User: How does this starting antibody Fv sit on its target, the bacterial hemolysin/hemagglutinin-like protein HecA?

Target: MKEMAAKVAKKNGWKEVDKDIKSKNVGRKIYTDGKNYYSLDTQHGRFEMQNKRGKHQGEIDMDLNKITNKPADKSGRHDINVK

Starting design: VH: DVQLQESGPSLVKPSQTLSLTCSVTGDSITNTNWSWIRKFPGNRLEYMGYVNLLGATYYNPSLKSRISITRDTSKNQYYLDLNSVTTEDTATYYCANGRLSYWGQGTLVTVSA VL: DIVLTQSPATLSVTPGNSVSLSCRASQSIDNDLHWYQQKSHESPRLLIKAASTRMSGIPSRFSGSGSGTDFTLSINSVETEDFGMYFCQQNDEAPKTFGGGTKLEIK

This is the structural model for those sequences.
Amino acid sequence: MKEMAAKVAKKNGWKEVDKDIKSKNVGRKIYTDGKNYYSLDTQHGRFEMQNKRGKHQGEIDMDLNKITNKPADKSGRHDINVK
Amino acid sequence: DVQLQESGPSLVKPSQTLSLTCSVTGDSITNTNWSWIRKFPGNRLEYMGYVNLLGATYYNPSLKSRISITRDTSKNQYYLDLNSVTTEDTATYYCANGRLSYWGQGTLVTVSA
Amino acid sequence: DIVLTQSPATLSVTPGNSVSLSCRASQSIDNDLHWYQQKSHESPRLLIKAASTRMSGIPSRFSGSGSGTDFTLSINSVETEDFGMYFCQQNDEAPKTFGGGTKLEIK
């Protein structure tokens, strides 16, 4: 699963987040395109999207298509900590 | 089925900004990535960049200081702006989906004084 | 950027004969190589994705093979409708890049 995520990042020009953000989100694989974040859901083989403030925006598959029955979760459960 | 249609001027003067619109039907532009590609005289194809489902962009480094891709989700349209054009930017411009499986018909843009 | 080198630049063939078009990548791209056809005054048409997967509606005379750096598009028994340009395209690493194309023309 992590190998597939690294391929998706390479295909799309995503970078792993810096060590500061990584340390605030231990156990999560997180990429960025410089504006948004994409955290790997290893259990389901998809990405959770977060905005620049770390707030969850929904989910995408490995081809970056929106997963329509997985909208933004306002509970904060799927957010990431960026500050 | 997804359909894409380019629109915009066919003639642009050097040093001006080339601006094109892609109108998308059959899918929401918030569902995936959407691309611009161009084909030069002599059959060379160049991938220009995309806008993703959250509005973030990727630009080919060869164009990075000159290119802007934006969108209007209420119109289901996305746009290409290419600044400071020269005659070397004369090409047929295509919009396409992220997988490059659906393409617009293409629009020839000539850069000439 | 990953460079895709297509050969030959032009391929002349009599309809009914079979041909192979080559695409070579400057580094391994696994199977993330895709083939397009473009006829005069038309948009590119995706024929083969992921080196060997024929798209829906593409005739079975088209087939793709290869992995890593060397890829081939084969057309068995070329038909008159097959003449035009053929491009390979990689998705393994941004930016996406295209080969220089092979022109398939009548002999």

Model: The heavy chain lays Leu53 and Leu54 over a patch around target Met49 and Ile60, while heavy Asn31 and Thr32 hydrogen-bond to the target loop at Lys66 and Asn65. Light Asp30, Asp92 and Asp32 pair with Lys7, Lys10 and Lys11 on a target helix. Numbering is sequential along each chain. All structures and binding effects here are computed, not measured in a laboratory.

User: What happens with light Asp92 to Tyr?

Model: Light Asp92, in CDR-L3, forms a salt bridge with target Lys10. The change is predicted to improve binding, and this mutant becomes the parent sequence for the next change. The tyrosine both hydrogen-bonds to that lysine and lies against it, so contact with the lysine's long hydrocarbon stem may outweigh the lost charge pair.

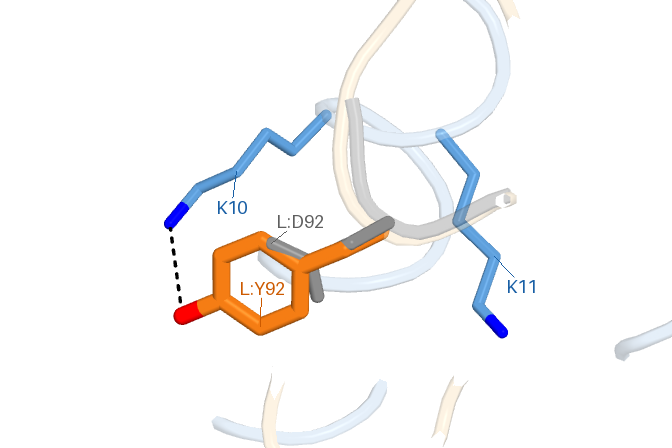
Light Asp92 to Tyr, with the old side chain in gray, the new one in orange, and target Lys10 and Lys11 in blue. The close-ups each come from a single predicted structure, whose polar contacts are dashed; only those that persist from model to model count as bonds in the text.

User: And heavy Leu53 to Phe?

Model: This CDR-H2 leucine rests on target Met49, Ile60 and Lys66. Phenylalanine is predicted to impair binding greatly, so the parent sequence stays. Contact with target Met49 goes, heavy Asn52 loses its hydrogen bond to target Tyr38, and heavy Leu54 leaves target Asn36. In these surroundings, the larger ring seems to unsettle the loop.

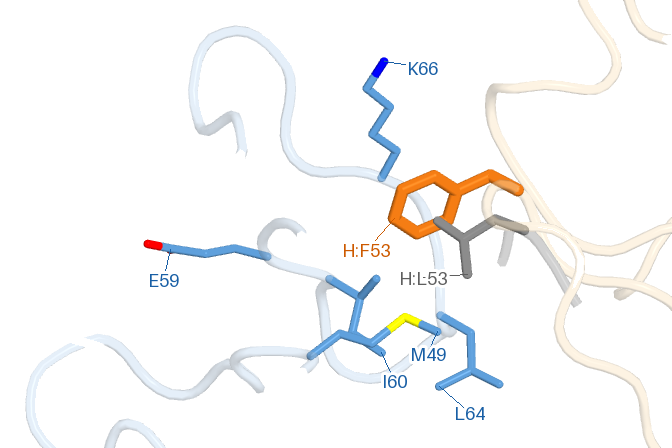
Heavy Leu53 to Phe, with target Met49, Ile60, Leu64 and Lys66.

User: What about heavy Asn31 to Asp?

Model: Heavy Asn31, in CDR-H1, shares a main-chain hydrogen bond with target Lys66. Aspartate is predicted to impair binding and is not kept. That bond survives and no salt bridge appears, so the contacts leave the decline unexplained.

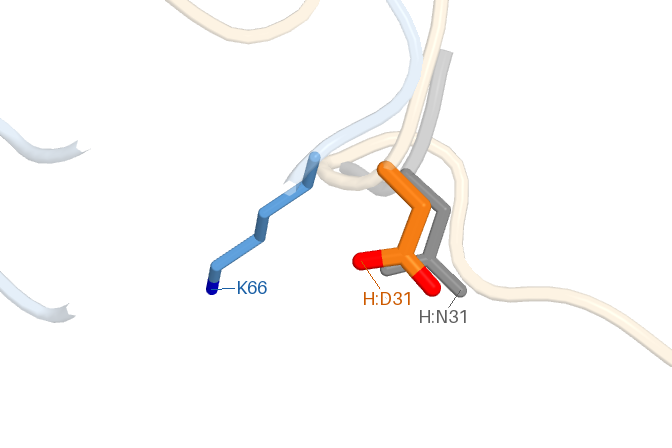
Heavy Asn31 to Asp beside target Lys66.

User: Suppose heavy Asn52 to Lys comes with light Lys96 to Pro?

Model: Heavy Asn52 hydrogen-bonds to target Tyr38, and light Lys96, in CDR-L3, grazes target Lys11. Together the changes are predicted to impair binding severely, and both are dropped. The mutant cannot be placed reliably on the target. A charge near the hydrophobic patch or a proline constraining the loop could be responsible, but their effects cannot be separated.

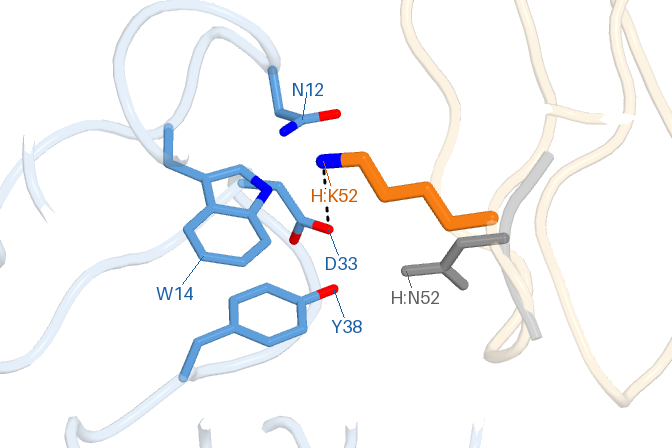
Heavy Asn52 to Lys, with target Asn12, Trp14, Asp33 and Tyr38.

User: How does light Asp32 to Leu fare?

Model: This CDR-L1 aspartate makes a salt bridge with target Lys11. Replacing it is predicted to impair binding, so it stays. Leucine finds no lasting contact, and probably offers nothing in exchange for the charge pair.

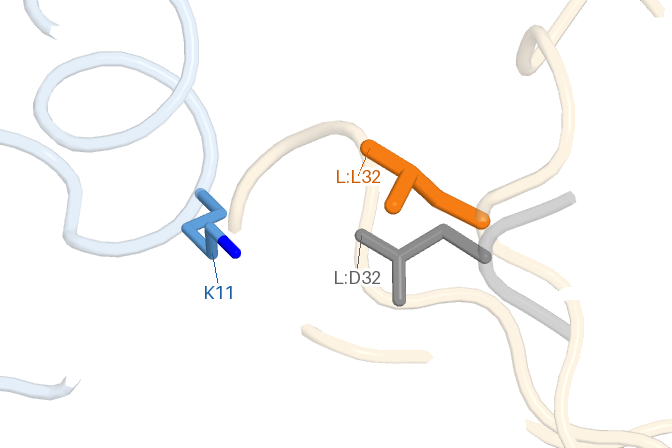
Light Asp32 to Leu beside target Lys11.

User: What does heavy Leu54 to Arg do?

Model: Heavy Leu54, in CDR-H2, lies against target Asn36, Met49 and Gln57. The change is predicted to impair binding and is set aside. Arginine keeps those contacts and adds hydrogen bonds to target Asn36 and Gln57. These may not repay the cost of stripping water from a charged group.

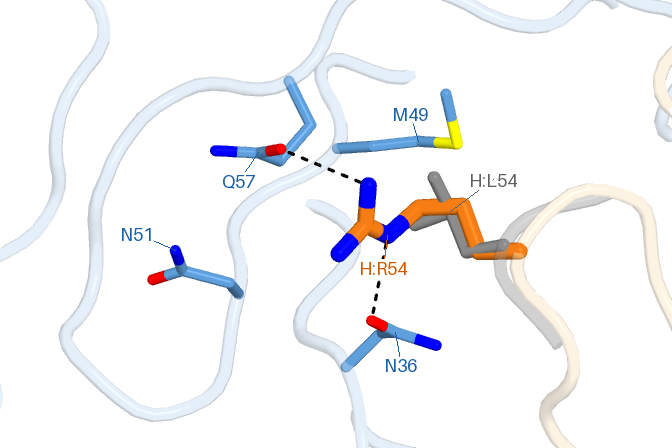
Heavy Leu54 to Arg, with target Asn36, Met49 and Gln57.

User: What about heavy Asn52 to Met together with heavy Arg99 to Lys?

Model: Heavy Asn52 bonds to target Tyr38, while heavy Arg99, in CDR-H3, presses against target Asp63 in a salt bridge. The pair is predicted to improve binding, and both changes enter the parent sequence.

The methionine settles against target Ile60 and Leu64, whereas the lysine only brushes target Asp63. Heavy Asn33 gains a hydrogen bond to that aspartate's backbone. Heavy Tyr50 reaches target Leu64 and shifts its hydrogen bond from the backbone of target Asn12 to the side chain, while heavy Leu54 and Ala56 ease off target Asn36 and Lys35. Fuller hydrophobic contact may outweigh the lost polar bonds, though neither change can be credited alone.

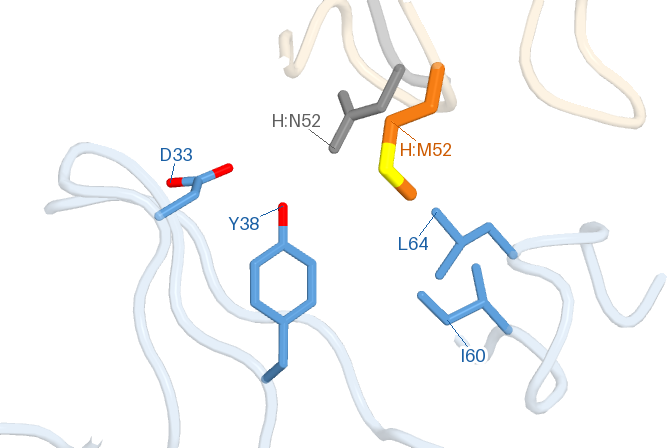
Heavy Asn52 to Met, with target Tyr38, Ile60 and Leu64.

User: And heavy Leu53 to Phe on this parent sequence?

Model: The leucine still touches target Met49, Ile60 and Lys66. This time phenylalanine is predicted to improve binding, and it is carried forward. The ring keeps those partners and extends to target Gln57 and Gly58, although heavy Asn33 loses its new hydrogen bond. Only heavy Met52 and Lys99 distinguish this mutant from the earlier phenylalanine mutant. Plausibly that pair lets the loop seat a larger ring.

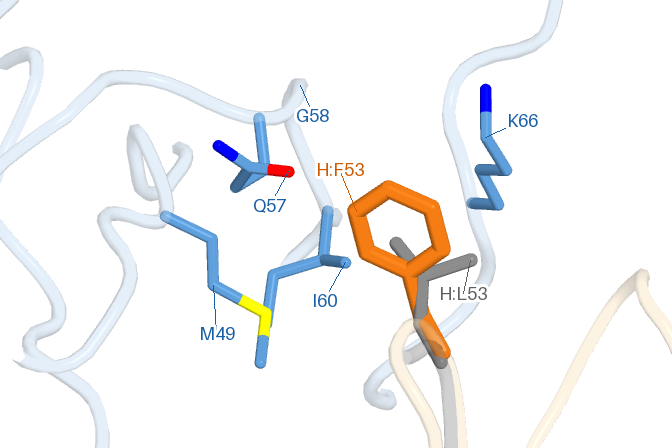
Heavy Leu53 to Phe, with target Met49, Gln57, Gly58, Ile60 and Lys66.

User: What follows from heavy Tyr58 to Phe?

Model: This CDR-H2 tyrosine leans on target Asn12. Predicted binding is about the same, and tyrosine stays. Phenylalanine makes only faint contact there, suggesting that the hydroxyl contributes little.

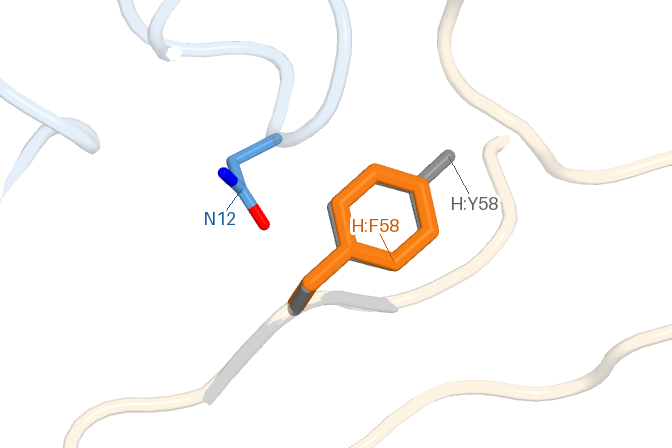
Heavy Tyr58 to Phe beside target Asn12.

User: And heavy Ala56 to Tyr?

Model: Heavy Ala56, also in CDR-H2, just skims target Asp33, Asn36, Tyr38 and Met49. The change is predicted to leave binding essentially unchanged and is not adopted. Tyrosine covers target Asn36, Tyr38 and Met49 and hydrogen-bonds to the backbone of target Gln50. However, heavy Phe53 leaves target Gln57 and light Asp30 loses its salt bridge to target Lys7, so gains and losses may cancel.

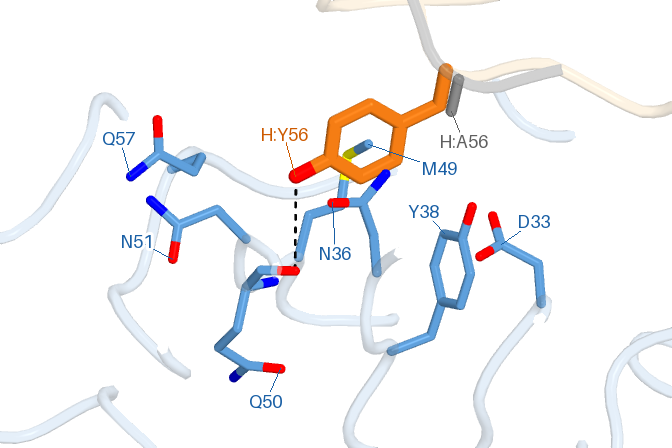
Heavy Ala56 to Tyr, with target Asn36, Tyr38, Met49 and Gln50.

User: How does heavy Asn31 to Asp behave in the current parent sequence?

Model: The asparagine still makes its main-chain bond to target Lys66. Now predicted binding holds roughly level, and the parent sequence is retained. Aspartate keeps the bond and also rests against that lysine, while heavy Asn33 regains its bond to the backbone of target Asp63. These additions might offset whatever made aspartate costly earlier.

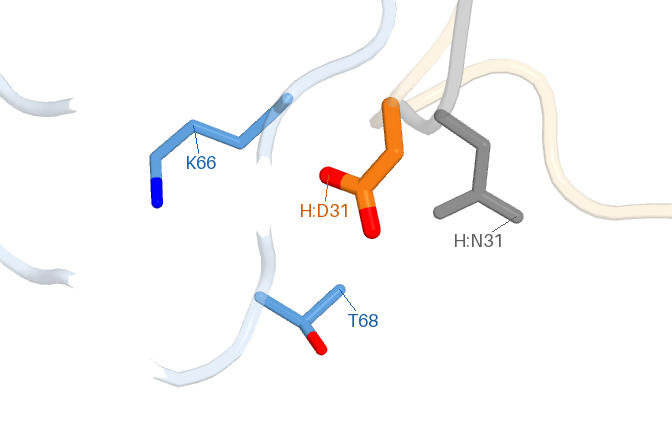
Heavy Asn31 to Asp, with target Lys66 and Thr68.

User: What about heavy Asn33 to Thr?

Model: This CDR-H1 asparagine sits against target Leu64. No appreciable effect on binding is predicted, so it remains. Threonine scarcely reaches target Asp63 and Leu64, which suggests that close contact here is dispensable.

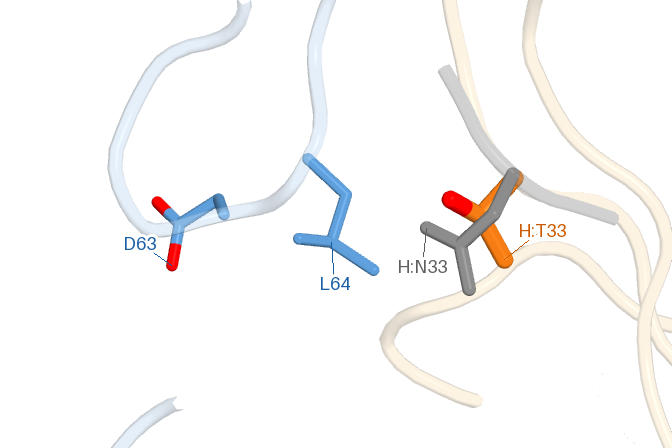
Heavy Asn33 to Thr, with target Asp63 and Leu64.

User: And light Ala94 to Asp?

Model: Light Ala94, in CDR-L3, bonds backbone to backbone with target Lys10 and nestles against target Asn12. Aspartate is predicted to impair binding sharply and is discarded. No dependable bound arrangement emerges, so any explanation is tentative. A larger, charged side chain may not fit where the backbones meet, even with target lysines nearby.

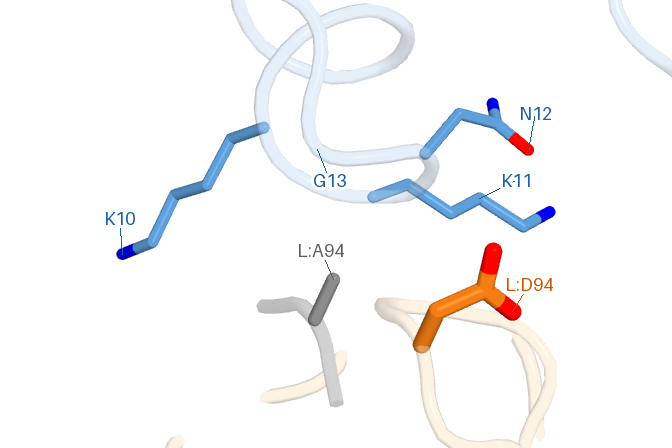
Light Ala94 to Asp, with target Lys10, Lys11, Asn12 and Gly13.

User: What if heavy Phe53 to Leu is combined with heavy Leu54 to Ser?

Model: Heavy Phe53 spans target Met49, Gln57, Gly58, Ile60 and Lys66, and heavy Leu54 touches target Met49 and Gln57. The combination is predicted to impair binding and is not kept. The new leucine holds only target Ile60 and Lys66, the serine holds only target Met49, and heavy Met52 shifts from target Ile60 to Tyr38. Together, the smaller side chains probably cover the patch less well.

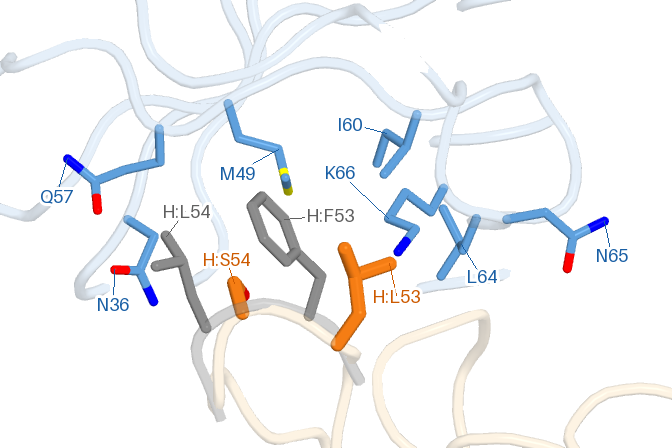
Heavy Phe53 to Leu and heavy Leu54 to Ser, with target Met49, Gln57, Ile60 and Lys66.

User: How about heavy Leu54 to Glu with heavy Thr57 to Pro?

Model: The leucine contacts target Met49 and Gln57, while the threonine, further along CDR-H2, lightly meets target Asp33. These changes are predicted to impair binding, leaving the parent sequence as it is. Glutamate hardly reaches the leucine's partners, and proline stays as peripheral as threonine. Lost hydrophobic contact is a plausible cause, though proline could also alter the loop.

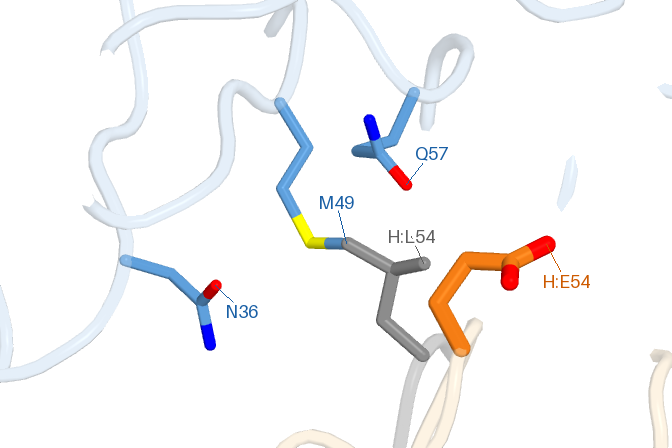
Heavy Leu54 to Glu, with target Asn36, Met49 and Gln57.

User: And heavy Asn33 to Asp with heavy Phe53 to Gln?

Model: Heavy Asn33 lies on target Leu64, and heavy Phe53 covers the patch around target Met49 and Ile60. The pair is predicted to impair binding and is dropped. Aspartate only grazes target Asp63 and Leu64. Glutamine turns to hydrogen-bond with target Asn65 and the backbone of target Lys66, while heavy Leu54 moves onto target Gly58, Ile60 and Lys66. Heavy Asn31 and Thr32 lose their hydrogen bonds, and heavy Met52 leaves target Leu64. The rearrangement seems to cost more than it supplies, with neither change isolated as the cause.

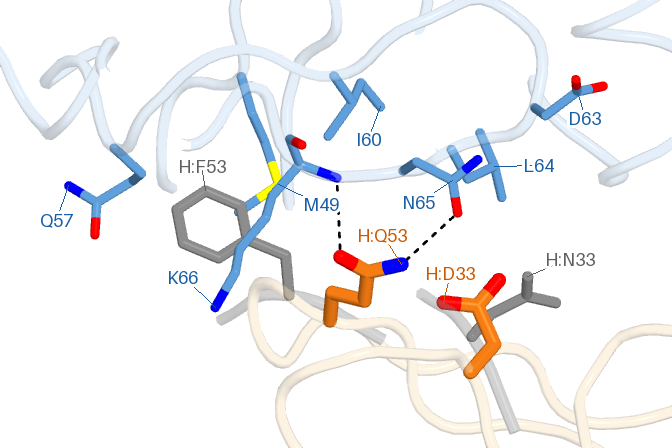
Heavy Phe53 to Gln and heavy Asn33 to Asp, with target Met49, Ile60, Asp63, Leu64, Asn65 and Lys66.

User: Which design comes out best overall?

Model: It combines light Asp92 to Tyr with heavy Asn52 to Met, Leu53 to Phe and Arg99 to Lys. Together these are predicted to improve binding greatly over the start, and the interface is modelled with confidence.

Final design: VH: DVQLQESGPSLVKPSQTLSLTCSVTGDSITNTNWSWIRKFPGNRLEYMGYVMFLGATYYNPSLKSRISITRDTSKNQYYLDLNSVTTEDTATYYCANGKLSYWGQGTLVTVSA VL: DIVLTQSPATLSVTPGNSVSLSCRASQSIDNDLHWYQQKSHESPRLLIKAASTRMSGIPSRFSGSGSGTDFTLSINSVETEDFGMYFCQQNYEAPKTFGGGTKLEIK

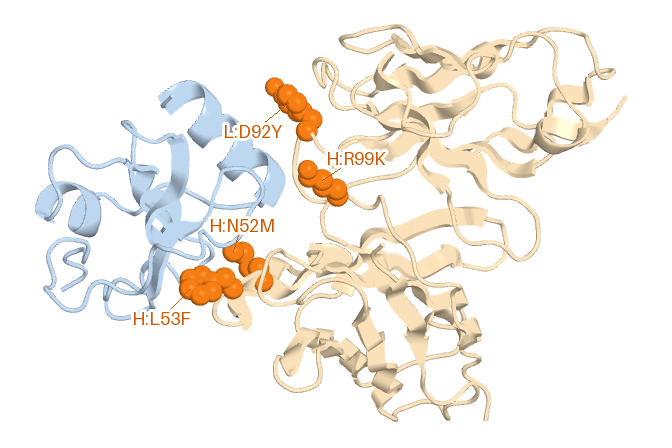
The whole final complex, with the target in pale blue, the binder in pale orange and the side chains that differ from the start as orange spheres.

User: What does this target want from a binder?

Model: The predictions favor hydrophobic side chains over target Met49, Ile60 and Leu64, here heavy Met52, Phe53 and Leu54. The phenylalanine is favored only once heavy Met52 and Lys99 are present. Beside them, heavy Asn31 and Thr32 hold the target loop through hydrogen bonds, and heavy Tyr50 bridges target Asn12 and Leu64.

Along the target helix, they favor aromatic light Tyr92 against target Lys10, acidic light Asp32 at target Lys11, and small light Ala94 where the backbones meet. Light Asp30 also pairs with target Lys7, though no mutant tests it directly. Heavy positions 33, 56 and 58 tolerate threonine, tyrosine and phenylalanine respectively, without gain.

The predictions argue against charge at heavy 54, smaller or polar replacements across heavy 53 and 54, and removing the acid at light 32. Nor do they reward adding acids simply because target lysines are near: aspartate is neutral at best at heavy 31 and strongly disfavored at light 94.